# Reshaping a nanobody against nucleoside 2-deoxyribosyltransferase

Our starting design is a nanobody lying across a strand, nearby loops and helix ends of the enzyme nucleoside 2-deoxyribosyltransferase. All structures and binding outcomes here come from computation, not measurement.

Target: MERSMILYLSGPITGVDNYQEIFRTARGRLAAMGYKVINPAEMIGVLHEGASYEDFLDIDLALLAKADVLVQLPDWEGSRGANRELGFALGTDKIVVSLDSLLGGGDDHGPAGDL

Starting design: QVQLVESGGGSVQPGGSLRLSCVVSGYTFIISSGGWFRQVPGKGLEWVSGIRVSDGSTYYADSVKGRFTISQDNAKNTVYLQMNSLKPEDTAMYYCAAQVRDIVSGISGQYWGKGTQVTVSS

Predicted starting complex, target first:
């Protein structure tokens, strides 16, 4: 049975003061294009005050498990959490695409970098 | 080394059909998931369709549902996109993306093809 594709936003949170706005803006732009989007940054207030970094990562992986595509936000390369999510996505056969590719970064395309 | 090669693009009239193919090369590689994206010059990539081999799930953008069908042939390491009832709005460069697993090492990676042009004009 056909169903709509569900996107998951992956990107830096630790050390990024405005990460909630970055994630919210990305979700809004993708939703306006017709995508269904899981934004893990909206779940920050769900855990208790003593929750560990690993507790948040475990919640995020559970959310990612429900998605079909991992969308990489800018600056994901240095993020431990985003790299863990990438590993999970590759191990569970999810397609990975950058946000910039979806939003339009010019005439070039794809990781092959054909110029 | 892994290469993805798209083929099957071309020019057609509105209402016509095309079938795109995406072949992964290599003896130890298998496709575990595949997807098609398209791009009009000056715009971002638009996701079109996807298939996950492990559970047989297929996914479509709303703009192509009922007209396009994604499928996969494991024996040929190929993902297909059957495009029917084509419209001028479908004109774009179509790119294949695939997750490919090396059955010897067990390592997976995602790769992109160089694209195949589809042009729908009256």
């Amino acid at each position: 049975m056909e169903r709509s594709m569900i996107l998951y936003l992956s990107g830096p949170i630790t050390g990024v003061d405005n990460y909630q706005e970055i994630f919210r803006t990305a979700r809004g732009r993708l939703a306006a294009m017709g995508y269904k989007v899981i934004n893990p940054a909206e779940m920050i207030g769900v855990l208790h005050e003593g929750a560990s970094y690993e507790d948040f990562l475990d919640i995020d992986l559970a959310l990612l498990a429900k998605a079909d595509v991992l969308v990489q936000l800018p600056d994901w390369e240095g993020s431990r959490g985003a790299n863990r999510e990438l590993g999970f996505a590759l191990g569970t056969d999810k397609i990975v695409v950058s946000l910039d590719s979806l939003l339009g970064g010019g005439d070039d395309h794809g990781p092959a970098g054909d110029l | 080394q892994v290469q993805l090669v798209e083929s099957g693009g071309g020019s057609v009239q509105p209402g016509g059909s095309l079938r795109l193919s995406c072949v992964v090369s290599g003896y130890t590689f298998i496709i575990s998931s595949g997807g098609w994206f398209r791009q009009v010059p000056g715009k971002g990539l638009e996701w079109v369709s996807g298939i996950r081999v492990s559970d047989g799930s297929t996914y479509y953008a709303d703009s192509v549902k009922g007209r396009f069908t994604i499928s996969q042939d494991n024996a040929k390491n190929t993902v297909y996109l059957q495009m029917n009832s084509l419209k001028p709005e479908d004109t774009a460069m179509y790119y294949c993306a695939a997750q490919v697993r090396d059955i010897v090492s067990g390592i997976s990676g995602q790769y992109w093809g160089k694209g195949t042009q589809v042009t729908v004009s009256s």

Numbering is sequential along each chain, not by an antibody scheme. The binder's S32, S33, R52, Q99 and R101 surround target D93, while its F37, Q110 and W112 cover the target strand from I95 to V97. This design is our first lead.

## R52A and S57D

Problem: Do R52A and S57D, in CDR2, make the association less stable?

Solution: Yes, it is predicted to be less stable, and the lead stands. R52 forms a salt bridge with target D68, which alanine cannot do, while S57 has no lasting contact. The variant finds no reliable placement, so we cannot trace either swap's effect.

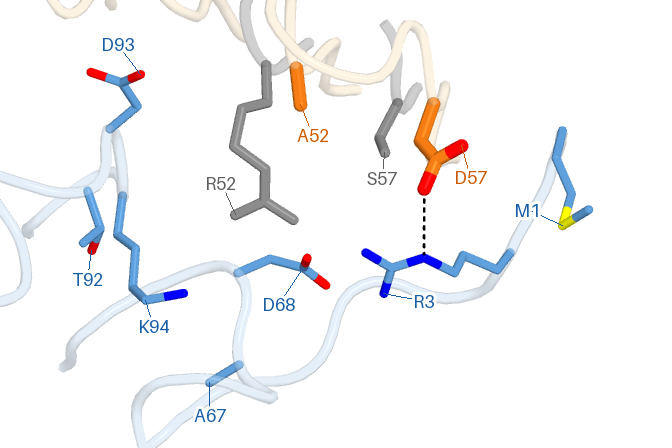
R52A and S57D with target R3, D68, D93 and K94, showing old side chains in gray, new ones in orange and target residues in blue. In every panel, a dashed line is a polar contact in that particular model; the text goes by what most predictions agree on, which may be fewer bonds.

## S54I and R101Y

Problem: Would S54I in CDR2 with R101Y in CDR3 hurt the binder's grip?

Solution: Yes, predicted binding weakens, so neither stays. S54 grazes target D93, and R101 pairs with its charge. Losing that salt bridge may matter, but the variant's position is too uncertain to tell.

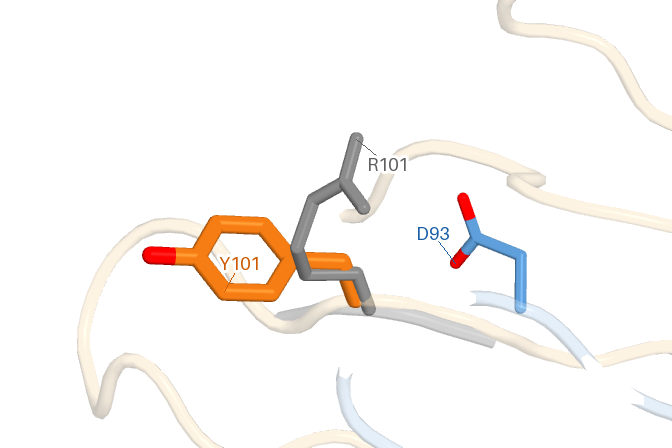
R101Y with target D93.

## G34Y and S108M

Problem: Will G34Y in CDR1 and S108M in CDR3 let the binder engage more strongly?

Solution: No, less strongly in the prediction, and both are dropped. The original residues only brush target I95 and L90, respectively. Added bulk might crowd the interface, though no dependable model emerges to show it.

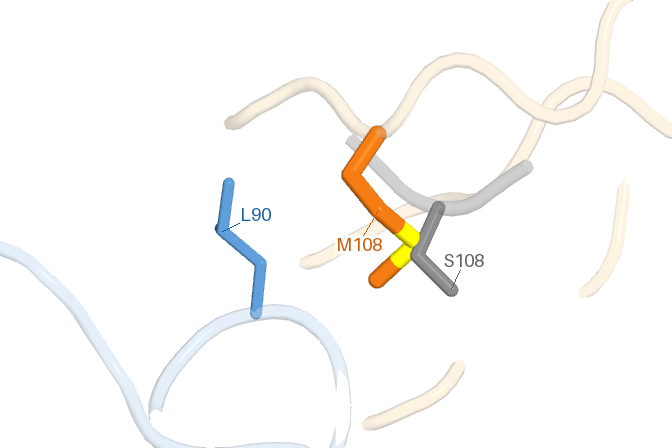
S108M with target L90.

## R52I

Problem: Does R52I alone destabilize the association?

Solution: Yes, computed stability falls, and we keep arginine. With isoleucine, the binder has no convincing placement. Both replacements at 52 remove the charge, suggesting that pairing with target D68 outweighs repulsion from target R3 and K94.

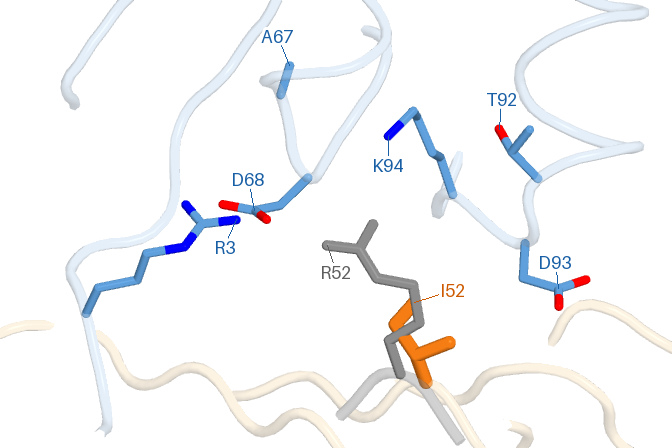
R52I with target R3, D68, D93 and K94.

## S32R and S108Q

Problem: Would S32R in CDR1 with S108Q in CDR3 loosen the grip?

Solution: No, the predicted grip improves, making this the current lead. R32 replaces serine's hydrogen bond to target D93 with a salt bridge. The longer Q108 hydrogen-bonds to both D93 and the backbone of target L90. Binder D62 also pairs with target K36. Either swap could be responsible.

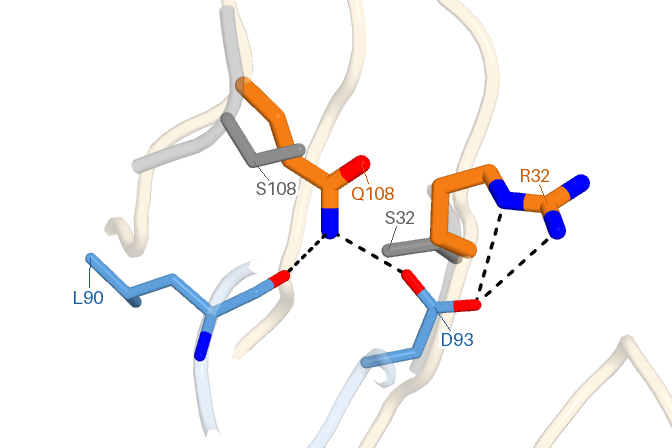
S32R and S108Q with target L90 and D93.

## G50F and D102S

Problem: Will G50F in CDR2 and D102S in CDR3 strengthen engagement?

Solution: Yes, modelled engagement is stronger, and both join the lead. Glycine offers no steady contact, whereas F50 rests against hydrophobic target I95. Position 102 stays clear of the target, but we cannot exclude a benefit from removing its charge.

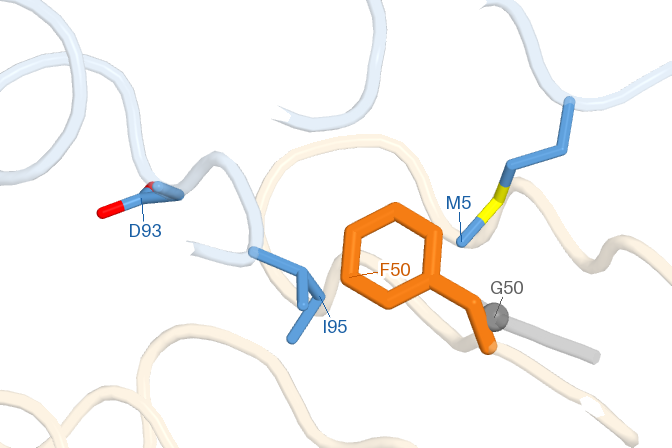
G50F with target M5, D93 and I95.

## Q110I

Problem: Does Q110I, in CDR3, make the complex less stable?

Solution: Yes, far less stable by prediction, so glutamine stays. Q110 hydrogen-bonds to the backbones of target V96 and L115. Isoleucine has no polar side chain, a plausible cause, although the variant cannot be placed with confidence.

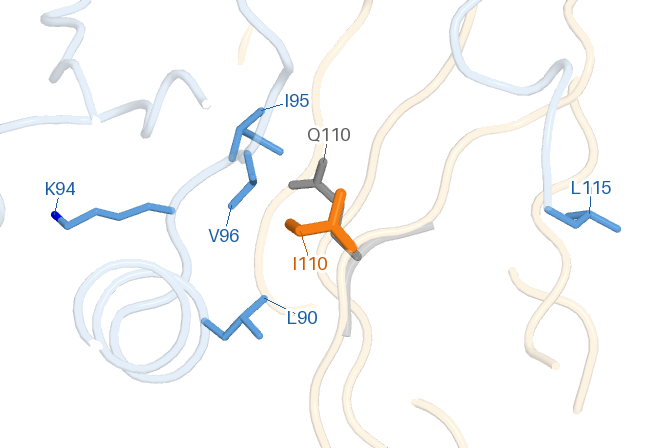
Q110I with target I95, V96 and L115.

## G34A

Problem: Would G34A, in CDR1, hurt the grip?

Solution: No, binding is expected to hold steady, and the lead keeps glycine. The added methyl merely skims target I95, apparently too little to matter.

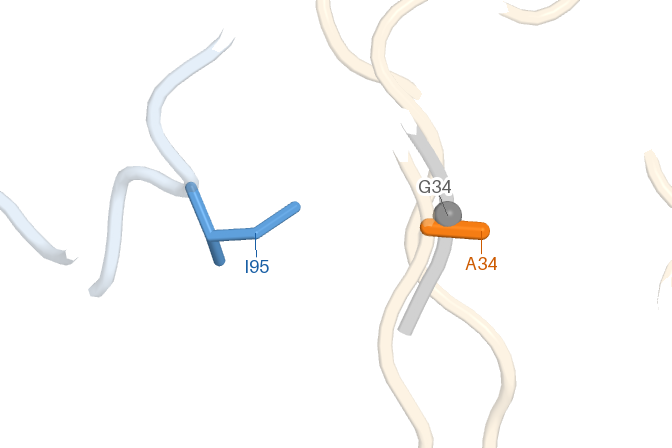
G34A with target I95.

## Q99N

Problem: Will Q99N, in CDR3, let the binder engage more strongly?

Solution: Yes, far more strongly in the model, giving a new lead. Glutamine hydrogen-bonds to the backbone of target K94. Asparagine keeps that bond and adds one to target L90's backbone. Being one carbon shorter probably positions its amide better between them.

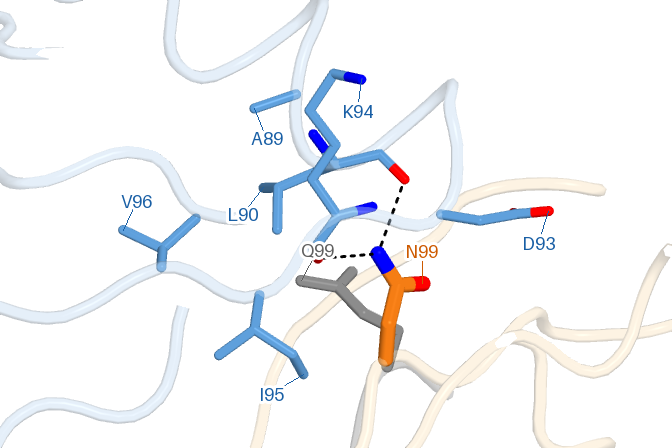
Q99N with target L90, D93 and K94.

## Q110Y and Y111F

Problem: Do Q110Y and Y111F, in CDR3, lower stability?

Solution: Yes, predicted stability drops, and the lead is unchanged. Y110 still lies against target I95 and V96 but loses the hydrogen bonds to target V96 and L115. F111 gives up tyrosine's contact with target D114. As with Q110I, hydrophobic contact seems a poor substitute for the amide, though both swaps may contribute.

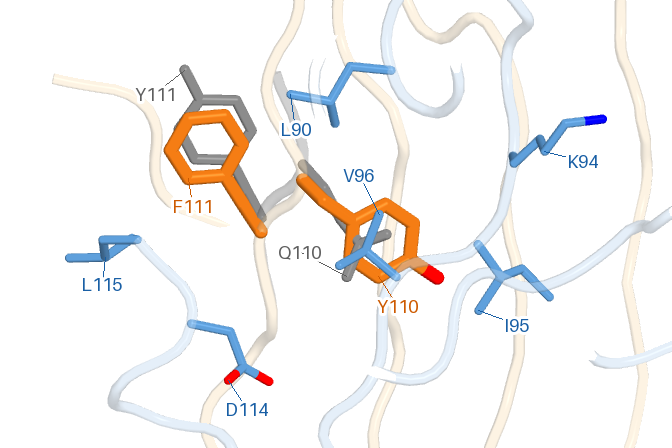
Q110Y and Y111F with target I95, V96, D114 and L115.

## S33T

Problem: Would S33T, in CDR1, weaken the hold?

Solution: No, the computed hold improves, and T33 enters the lead. Threonine preserves serine's hydrogen bond to target D93's backbone and adds contact with target I95, presumably through its methyl. Binder F50 now also reaches target M5 and V69.

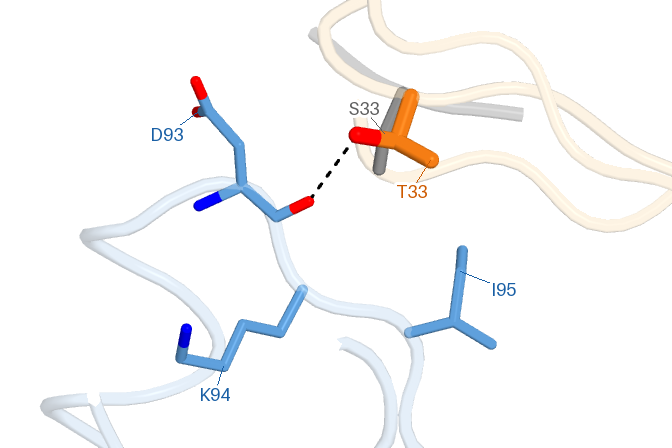
S33T with target D93, K94 and I95.

## F50G and Q108G

Problem: Will F50G in CDR2 and Q108G in CDR3 tighten engagement?

Solution: No, predicted engagement is far weaker, and we discard both. G50 abandons target M5, V69 and I95, while G108 loses the hydrogen bonds to target L90 and D93. Their shares of the loss cannot be separated.

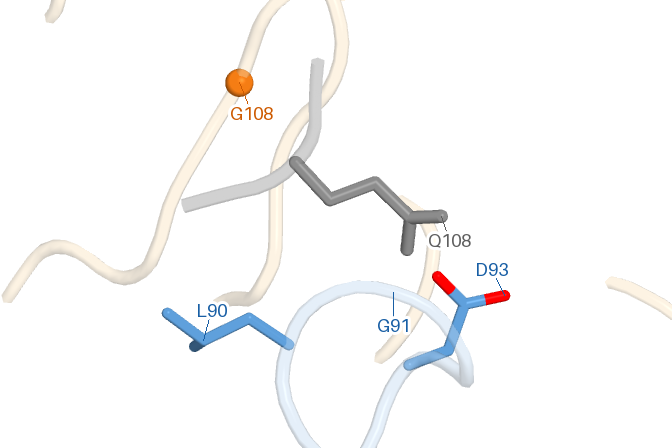
Q108G with target L90, G91 and D93.

## T58Y and Q108L

Problem: Do T58Y in CDR2 and Q108L in CDR3 destabilize the complex?

Solution: Yes, the modelled complex is less stable, so the lead holds. Y58 retains the backbone bonds to target M1 and R3 and adds contact with target M1 and E2. L108 still touches target L90 but lacks glutamine's hydrogen bonds, and binder N99 loses its own to L90. Those polar losses probably outweigh the gains.

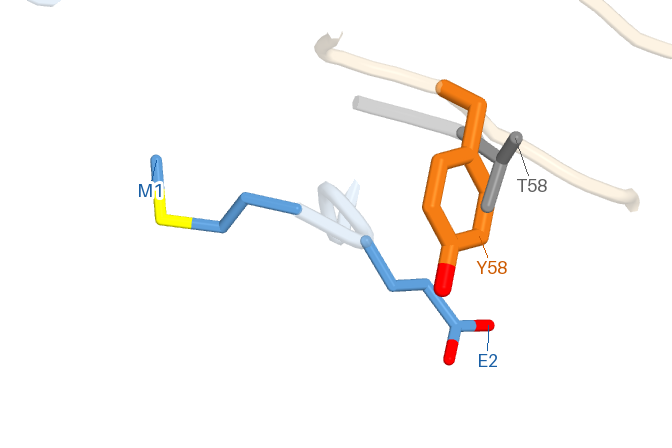
T58Y with target M1 and E2.

## T33V and N99T

Problem: Would T33V in CDR1 with N99T in CDR3 hurt the grip?

Solution: Yes, expected binding weakens, and neither is kept. V33 touches target D93 and I95 but has no hydroxyl to bond with D93's backbone. T99 bonds to target K94's backbone but no longer to L90's. Either loss could explain the decline.

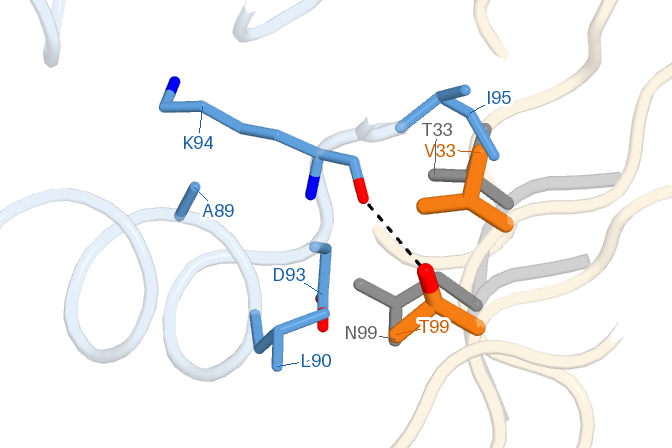
T33V and N99T with target L90, D93, K94 and I95.

## S57R

Problem: Will S57R, in CDR2, make engagement stronger?

Solution: No, it is predicted to be about as strong, and serine remains. Arginine stays against target R3 but trades a hydrogen bond for a nearby like charge. Binder T58 also loses its backbone bonds. These contacts do not explain the unchanged result.

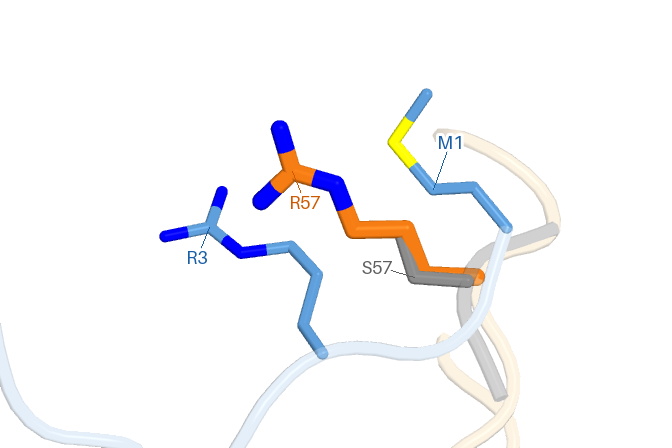
S57R with target M1 and R3.

## S57L

Problem: Does S57L, at that same position, reduce stability?

Solution: Yes, computed stability declines, so the lead stands. Binder T58's backbone bonds vanish again, but leucine also loses touch with target R3. Since serine and arginine both keep that contact, it may be what matters.

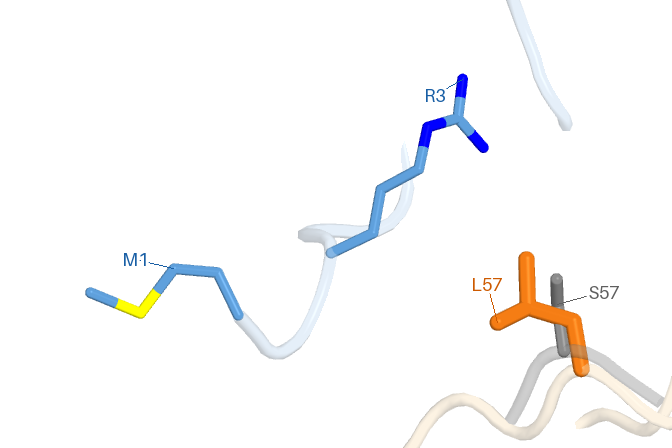
S57L with target M1 and R3.

## R32Y and G109E

Problem: Would R32Y in CDR1 with G109E in CDR3 loosen the grip?

Solution: Yes, predicted binding is far weaker, and both are set aside. Y32 touches target D93 without arginine's salt bridge. E109 loses glycine's light contact with target L90 and L115, and brings negative charge toward an acidic region. Either swap may be to blame.

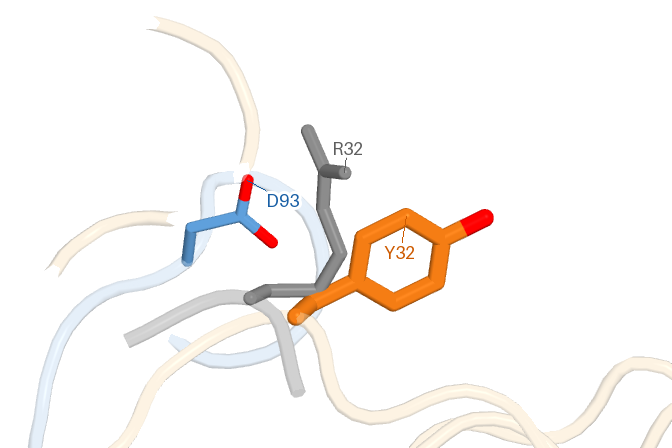
R32Y with target D93.

## What this target asks of a binder

The best design carries S32R, S33T, G50F, Q99N, D102S and S108Q. It is predicted to bind far better than the start, with a confidently modelled interface.

Final design: QVQLVESGGGSVQPGGSLRLSCVVSGYTFIIRTGGWFRQVPGKGLEWVSFIRVSDGSTYYADSVKGRFTISQDNAKNTVYLQMNSLKPEDTAMYYCAANVRSIVSGIQGQYWGKGTQVTVSS

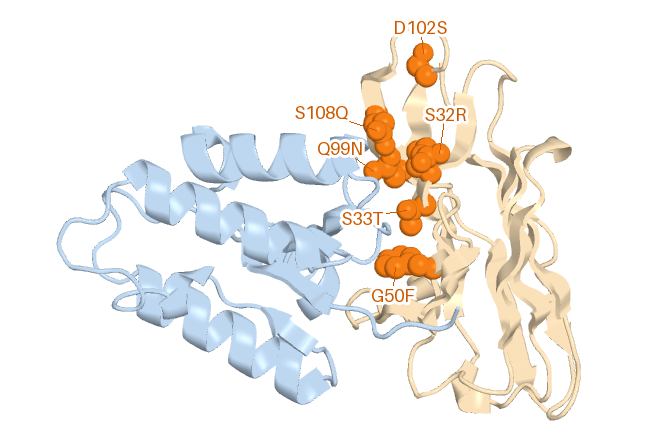
The whole final complex, with the target pale blue, the binder pale orange and side chains that differ from the start as orange spheres.

The predictions favor positive charges facing the target's acids, with binder R32 at D93 and R52 at D68. They favor amides at binder 99, 108 and 110 that reach the exposed backbone of target L90, K94 and V96, with asparagine at 99 the clearest single gain. Threonine suits binder 33, offering both a hydrogen bond and nonpolar contact.

Hydrophobic bulk appears useful where binder F50 meets target M5, V69 and I95, alongside framework F37, W47 and W112, although F50 is never tested alone. Binder 57 seems to need contact with target R3. The predictions discourage stripping the charge from 32 or 52, or replacing the hydrogen-bonding side chains with hydrophobic ones, even where the neighboring target residues are themselves hydrophobic.